Side-chain swaps in a minibinder against a DUF433 protein

The target is a DUF433 domain-containing protein, possibly a single domain of it.

Target sequence: MPDLSRITLDPDICHGKPCIRHLRWPVEVILDLVSAGMGWDEILADHPELERDDILACLHYACLPAGVW

Starting binder sequence: SRVERRLRRVLAELEEAGKRAKSPDAARIFARIAKKLVEIASEDPFYADLEADLREELAELREVAKTGDVDDAYNGYIMVWGAVKAMLKRLEQ

This is the structural model for those sequences.
């Protein structure tokens, strides 16, 4: 179950871009990697500060229509 | 391929620089590396989306370099790292 509370929208963090939790990790980076065909285990191995549920939240966030929020 | 070798050299340079991401010079170094990626990405429309993102990030990193803010520098590092990894991954597929 995606947990959108993992996505932070704060003008003082990542210049207001959606980011993962308290990290300076932008959602768009996850989208770029997944779109390029990178496996989730590969992403998590490169960045142990991330969790699988963070990737789920990023993908869910990206699929929301603009009016839903 | 020649593009792959160029990208892997940039990735290695970036990861080495990332070990010092808390230094006051980090954003300037990341900007220099991002410029190399912009040059590579501009050579092939296959990367047009990543090129546009990289140009925006390069401009941002140059602004971060003026303040030395380490959290903003780390954000820039992740953005640049993600771009080079995505470029490499597209070549594998």
């Amino acid at each position: 179950m995606p947990d959108l509370s993992r996505i932070t929208l704060d003008p003082d963090i990542c210049h207001g871009k959606p980011c993962i939790r308290h990290l300076r990790w932008p959602v768009e980076v996850i989208l770029d990697l997944v779109s390029a065909g990178m496996g989730w285990d590969e992403i998590l191995a490169d960045h142990p500060e991330l969790e699988r549920d963070d990737i789920l939240a990023c993908l869910h966030y990206a699929c929301l229509p603009a009016g839903v929020w | 391929s020649r593009v792959e070798r160029r990208l892997r050299r940039v990735l290695a340079e970036l990861e080495e620089a990332g070990k010092r991401a808390k230094s006051p010079d980090a954003a300037r170094i990341f900007a220099r590396i991002a410029k190399k990626l912009v040059e590579i990405a501009s050579e092939d429309p296959f990367y047009a989306d990543l090129e546009a993102d990289l140009r925006e990030e390069l401009a941002e990193l140059r602004e971060v370099a003026k303040t030395g803010d380490v959290d903003d520098a780390y954000n820039g590092y992740i953005m640049v790292w993600g771009a080079v990894k995505a470029m490499l991954k597209r070549l594998e597929q």

Every structure and binding outcome here comes from computation, not from experimental measurement.

1. The first candidate changes the binder's arginine 8 to glutamate, in helix 1, where the arginine has no lasting contact with the target. Flag on this swap: a predicted affinity loss. The candidate cannot be placed reliably on the target, and the contacts don't explain why. The starting design remains the reference, meaning the best design so far.

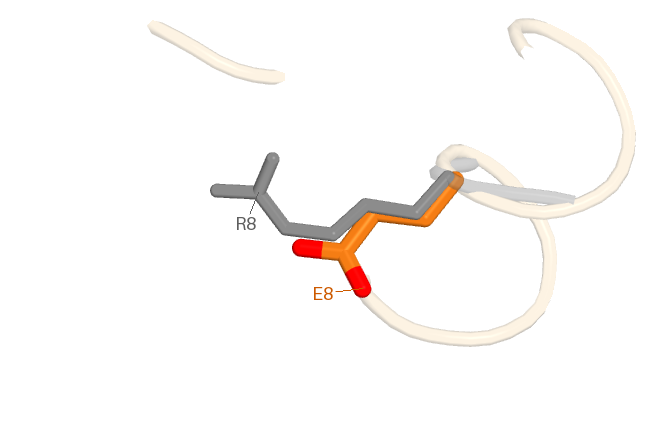
Arginine 8 to glutamate, with the old side chain gray and the new one orange; target residues, blue in these close-ups, are too distant to appear here. Throughout, dashed lines are the polar contacts of just the one model drawn; some don't hold up in repeat predictions, and the text doesn't count them.

2. This candidate pairs aspartate 25 to glutamate in binder helix 2 with alanine 59 to glutamate in helix 3. Neither original residue keeps in touch with the target. It would seem that the pair leaves predicted affinity higher, and both swaps enter the reference. The new residues also stay off the target. Glutamate suits helices better than aspartate does, so a folding effect is conceivable, but neither swap can be credited separately.

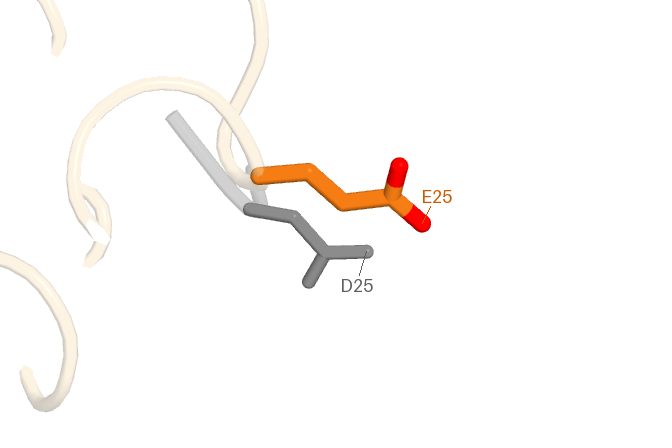
Aspartate 25 to glutamate, with no target residue near enough to show.

3. In binder helix 4, the swaps are lysine 85 to glutamate and lysine 89 to methionine. Lys85 lies against the target's Met38 and forms a salt bridge with its Asp46, while Lys89 rests along the target's Ala36, Gly37 and Met38 and pairs with its Glu42. The variant's predicted engagement likely fades sharply, so the reference stands. No dependable complex emerges. Plausibly, removing these positive charges and bringing a carboxylate toward the target's Asp46 spoils the match with an acidic patch.

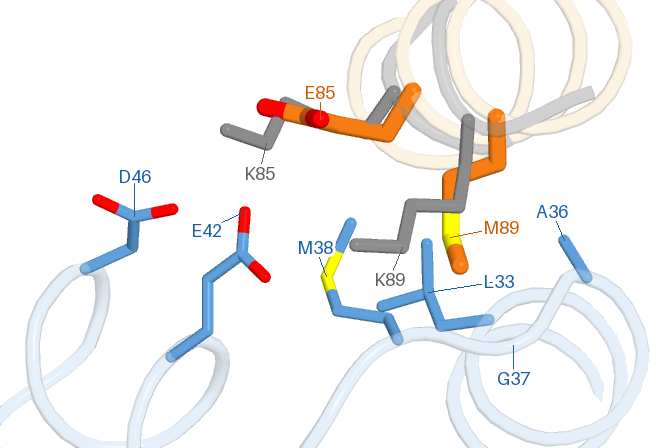
Lysine 85 to glutamate and lysine 89 to methionine, overlaid on the earlier pose beside target Ala36, Met38, Glu42 and Asp46.

4. The swap is methionine 87 to phenylalanine, at a binder helix 4 position with no persistent target contact. Flag on this swap: a large predicted affinity gain, and it joins the reference. Phe87 stays off the target too, but other contacts shift. The binder's Tyr77 meets the target's His47, its Glu60 hydrogen-bonds to the target's His15, and its Glu15 comes near the target's like-charged Asp46. Binder Ile78 and Met79 let go of target Pro26 and Glu28, respectively. The ring may settle the binder's own helices, an indirect effect the contacts cannot confirm.

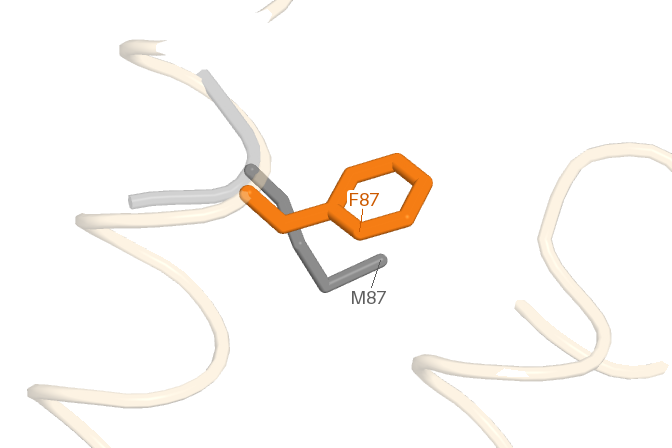
Methionine 87 to phenylalanine, with no target residue within drawing range.

5. Here the swaps are asparagine 75 to histidine and lysine 85 to histidine, both in binder helix 4. Asn75 touches the target's Arg24 and hydrogen-bonds to its backbone; Lys85 lies against the target's Leu33 and Met38 and pairs with its Asp46. It would seem that these swaps leave predicted affinity lower, and neither is kept. His75 touches the target's Cys14, Arg24 and Pro26 without the hydrogen bond, and His85, shorter and mostly neutral, retains only the target's Met38. Either lost polar interaction could be responsible.

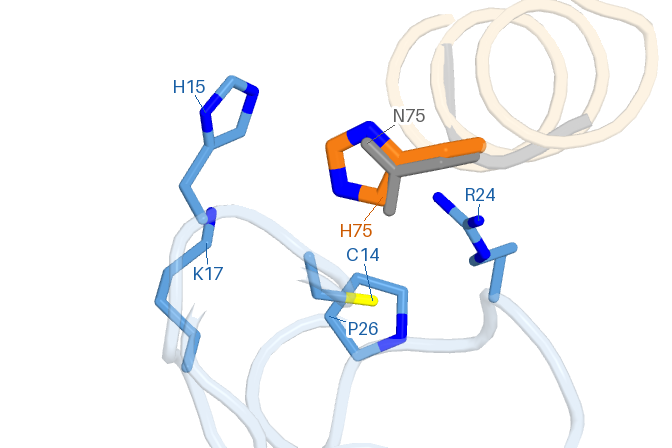
Asparagine 75 to histidine, near target Cys14, Arg24 and Pro26.

6. This candidate takes isoleucine 78 to phenylalanine, where the binder's helix 4 nestles against the target's Trp25 and Val29. The variant's predicted engagement likely drops steeply, leaving the reference unchanged. Phe78 meets the target's Arg24 and Trp25 but misses its Val29, and the binder's Tyr74 loses its hydrogen bond to the target's Glu49. The ring is probably too bulky for this hydrophobic spot and displaces its neighbors.

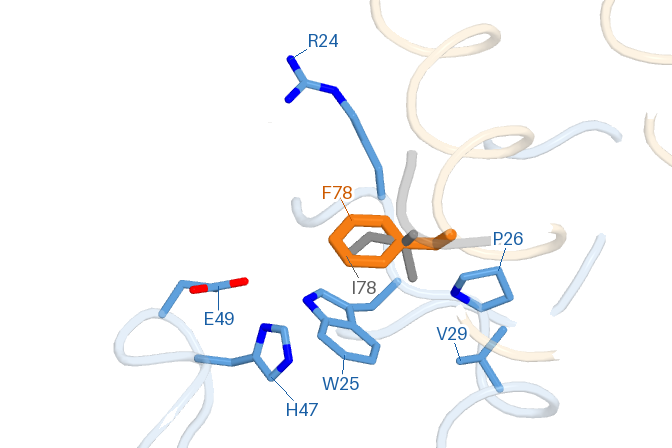
Isoleucine 78 to phenylalanine, among target Arg24, Trp25, Pro26 and Val29.

7. The swap is aspartate 71 to glutamine in binder helix 4, where the aspartate touches the target's Arg24 and forms a salt bridge with it. Flag on this swap: possibly no effect on predicted affinity, and the reference stays. Gln71 keeps the contact through a hydrogen bond, and the binder's Tyr74 gains a hydrogen bond to the target's Trp25. A neutral polar partner apparently serves this arginine about as well as a charged one.

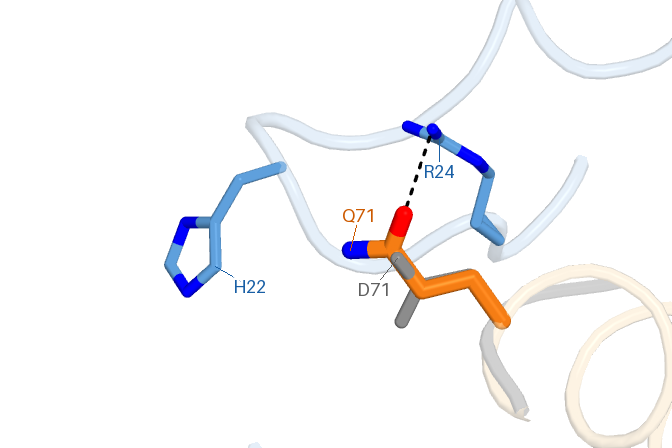
Aspartate 71 to glutamine, beside target His22 and Arg24.

8. Two aromatics in binder helix 4 change: tyrosine 74 to phenylalanine and tryptophan 81 to tyrosine. Tyr74 leans on the target's Trp25 and hydrogen-bonds to its Glu49, while Trp81 spans the target's Trp25, Leu33, Asp46 and His47. It would seem that the pair leaves predicted affinity about where it was, so neither is adopted. Phe74 lies against the target's Arg24 and Trp25, and Tyr81 touches and hydrogen-bonds to its His47. Both sites may tolerate other rings, although opposing effects could be canceling out.

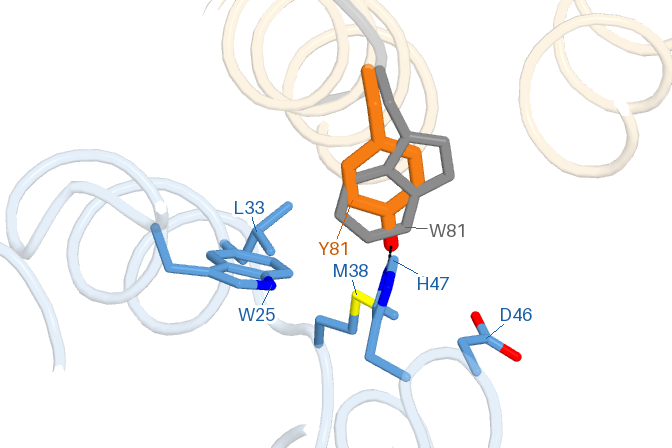
Tryptophan 81 to tyrosine, near target Trp25, Leu33, Asp46 and His47.

9. This candidate combines asparagine 75 to aspartate with arginine 90 to tyrosine in binder helix 4. Asn75 bonds to the backbone of the target's Arg24. Arg90 forms a salt bridge with the target's Asp32, hydrogen-bonds to that residue's backbone and to target Ser35, and rests on target Ala36. The variant's predicted engagement likely weakens greatly, and the reference holds. Asp75 touches the target's Cys14 and Arg24 without the backbone bond, perhaps because it lacks asparagine's donor group, and Tyr90 only grazes the target's Ala36. Both swaps remove polar anchors, so the cost may be shared.

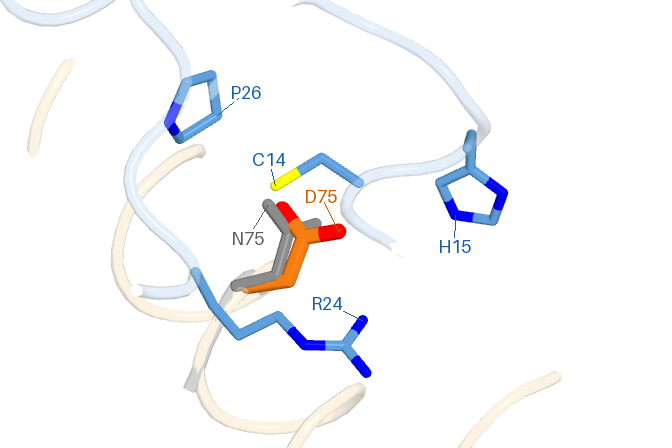
Asparagine 75 to aspartate, near target Cys14, His15, Arg24 and Pro26.

10. The swap is arginine 90 to histidine, alone, at the binder position that engages the target's Asp32, Ser35 and Ala36. Flag on this swap: a predicted affinity loss, so it is dropped. His90 merely brushes the target's Ala36. Like tyrosine, histidine seems unable to replace arginine's combination of reach, positive charge and hydrogen-bond donors.

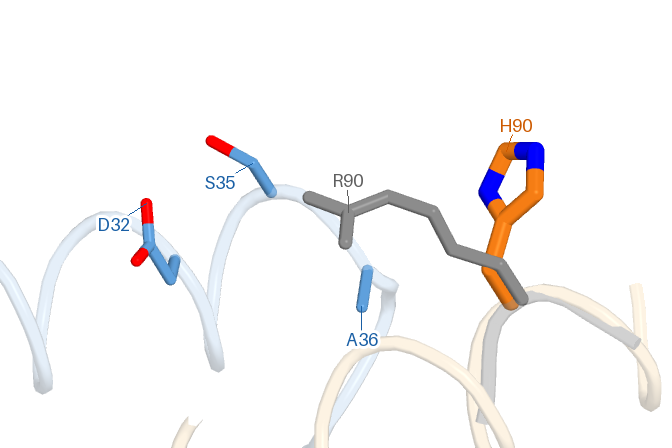
Arginine 90 to histidine, opposite target Asp32, Ser35 and Ala36.

11. This candidate takes the binder's asparagine 75 to threonine, replacing the amide that bonds to the backbone of the target's Arg24. It would seem that the swap leaves predicted affinity essentially unchanged, and the reference keeps asparagine. Thr75 preserves the backbone bond and touches the target's Pro26. Histidine and aspartate both lose this bond, which suggests that it matters, though each comes with a second swap.

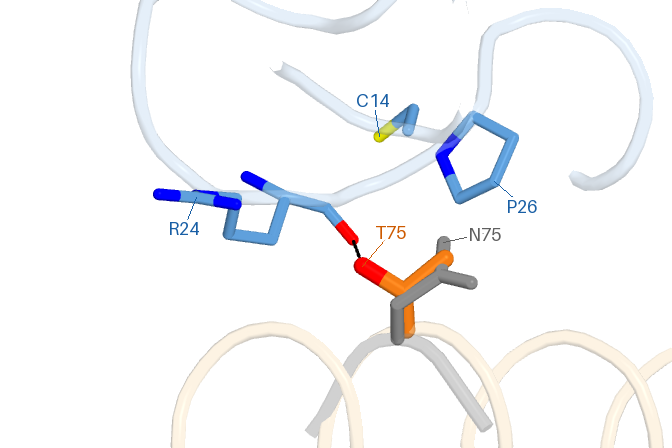
Asparagine 75 to threonine, beside target Cys14, Arg24 and Pro26.

12. The swap is aspartate 71 to glutamate, lengthening the binder side chain that pairs with the target's Arg24. The variant's predicted engagement likely remains steady, and the swap is not taken up. Glu71 maintains both the contact and the salt bridge. The long, flexible arginine can presumably accommodate the extra carbon.

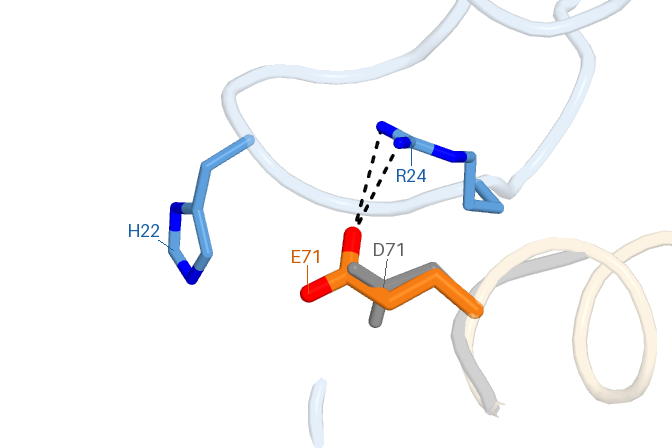
Aspartate 71 to glutamate, next to target His22 and Arg24.

13. Here the swap is lysine 89 to leucine, where the binder runs along the target's Ala36, Gly37 and Met38 to reach its Glu42. Flag on this swap: a predicted affinity loss, and lysine stays. Leu89 still touches the target's Ala36 and Met38 but has no salt bridge, and the binder's Lys85 also loses its pairing with the target's Asp46. The site appears to need lysine's charged tip as well as its hydrocarbon stem.

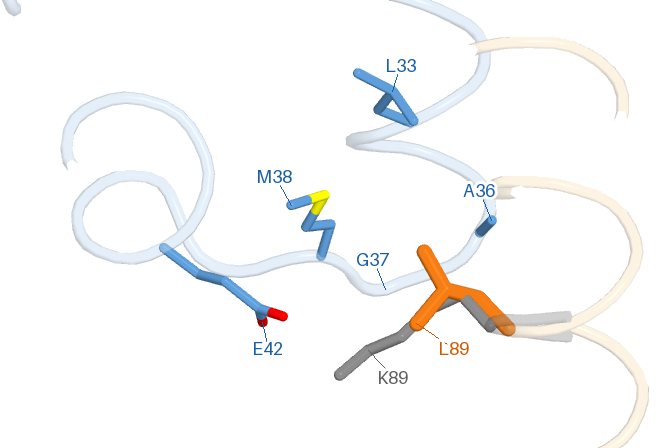
Lysine 89 to leucine, near target Ala36, Gly37, Met38 and Glu42.

14. This candidate joins isoleucine 78 to leucine with lysine 89 to phenylalanine. The binder's Ile78 sits against the target's Trp25 and Val29, and its Lys89 crosses target residues 36 to 38 and pairs with target Glu42. It would seem that the swaps leave predicted affinity far lower, and both are discarded. The modelled complex is too uncertain to read contacts from. Losing the lysine's charge probably contributes, but leucine's own effect at position 78 is unresolved.

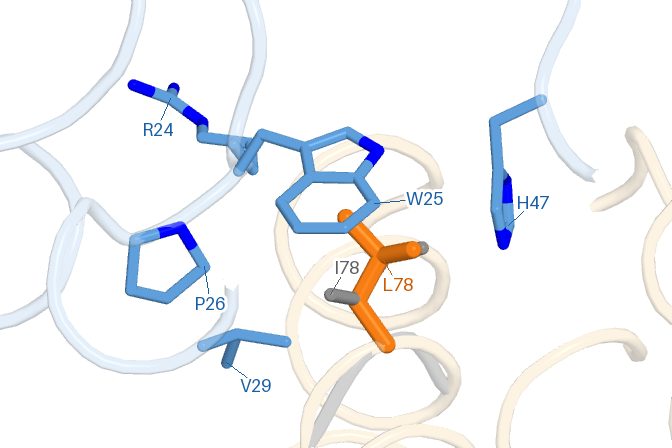
Isoleucine 78 to leucine, overlaid on the earlier pose near target Trp25, Pro26 and Val29.

15. The swap is tryptophan 81 to histidine, replacing the binder ring that covers the target's Trp25, Leu33, Asp46 and His47. The variant's predicted engagement likely intensifies, making this the new reference. His81 touches only the target's Asp46 and His47. Meanwhile, binder Tyr74 gains a hydrogen bond to target Trp25, binder Met79 reaches target Val29, and binder Tyr77 leaves target His47. A compact polar ring may suit the aspartate and let the helix seat better, an advantage not seen with tyrosine in its paired candidate.

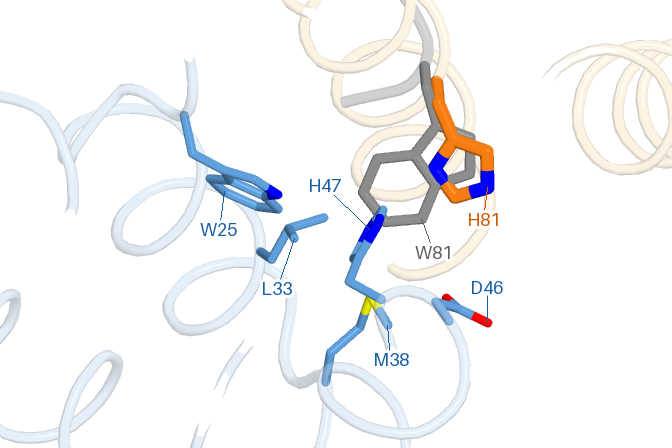
Tryptophan 81 to histidine, among target Trp25, Leu33, Asp46 and His47.

16. This candidate changes the binder's aspartate 71 to phenylalanine. In the current reference, the aspartate touches the target's Arg24 without a salt bridge. Flag on this swap: a large predicted affinity loss, so the reference stands. No trustworthy binding arrangement is found. Since glutamine and glutamate are tolerated here, the ring's bulk or lack of polarity is a likelier cause than the missing charge.

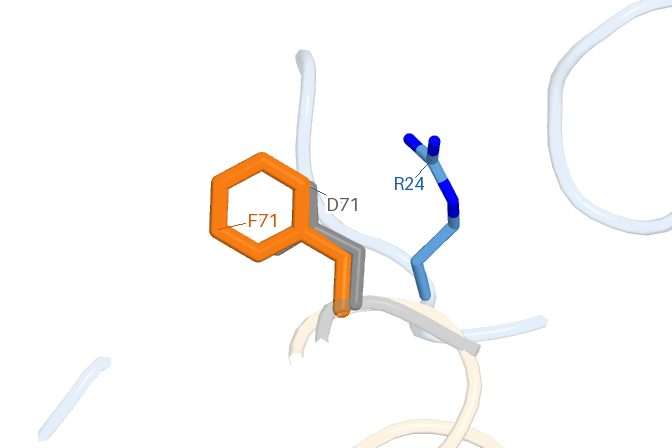
Aspartate 71 to phenylalanine, overlaid on the earlier pose beside target Arg24.

17. The swap is isoleucine 78 to phenylalanine, now in the binder carrying His81, where Ile78 still contacts the target's Trp25 and Val29. It would seem that the swap leaves predicted affinity much lower, and it is set aside. Phe78 again trades the target's Val29 for its Arg24, and the binder's Tyr74 comes away from the target's Trp25. Shrinking nearby position 81 apparently does not make room for this ring.

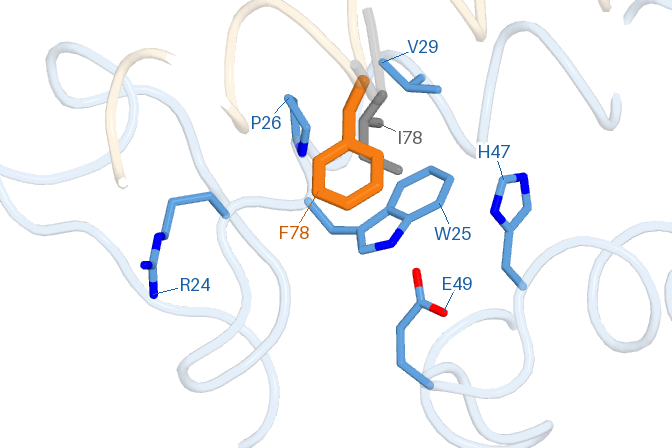
Isoleucine 78 to phenylalanine, near target Arg24, Trp25, Val29 and His47.

18. This candidate pairs glutamate 60 to leucine in binder helix 3 with aspartate 71 to glutamate. Glu60 hydrogen-bonds to the target's His15, and Asp71 touches the target's Arg24. The variant's predicted engagement likely stays level, and neither swap is carried forward. Leu60 makes no sustained target contact, while Glu71 remains against the arginine. The bond to the target's His15 therefore looks dispensable.

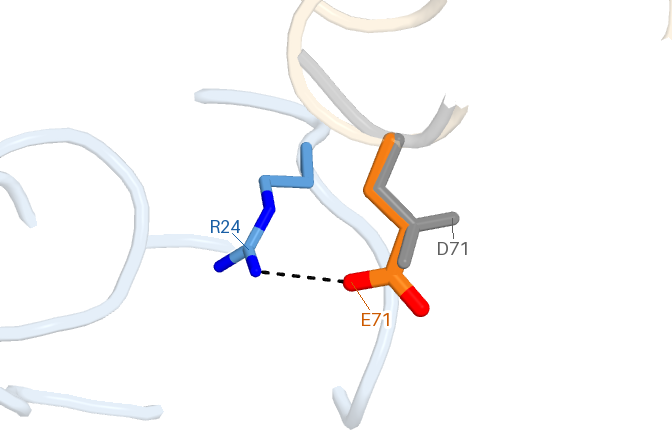
Aspartate 71 to glutamate, alongside target Arg24.

The best design overall is candidate 15, with a confidently modelled interface and a predicted affinity far above the start. It carries aspartate 25 to glutamate, alanine 59 to glutamate, methionine 87 to phenylalanine and tryptophan 81 to histidine.

Final binder sequence: SRVERRLRRVLAELEEAGKRAKSPEAARIFARIAKKLVEIASEDPFYADLEADLREELEELREVAKTGDVDDAYNGYIMVHGAVKAFLKRLEQ

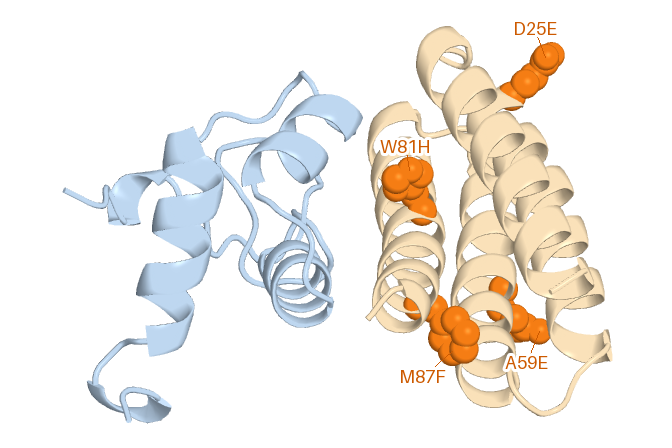
The final complex, with the target pale blue, the binder pale orange and the side chains that differ from the start as orange spheres.

The predictions favor a binder whose helix 4 carries the interface, with a compact hydrophobic center and polar anchors on either side. At the center, they favor Ile78 against the target's Trp25 and Val29, with Met79 beside it, and histidine over tryptophan at 81, facing the target's Asp46 and His47. Toward the helix's end, they favor long, positive side chains: Lys89 for the target's Glu42, Arg90 for its Asp32 and Ser35, and probably Lys85 for its Asp46, though that lysine is never swapped alone.

Near the target's Arg24, the predictions accept aspartate, glutamate or glutamine at binder position 71, an aromatic ring at 74, and asparagine or threonine at 75 for the backbone hydrogen bond. They also favor Phe87, which seems to help without touching the target. What they disfavor is phenylalanine at 71 or 78, removing the positive charge at 89 or 90, and reversing the charge of the binder's Arg8, despite its distance from the interface.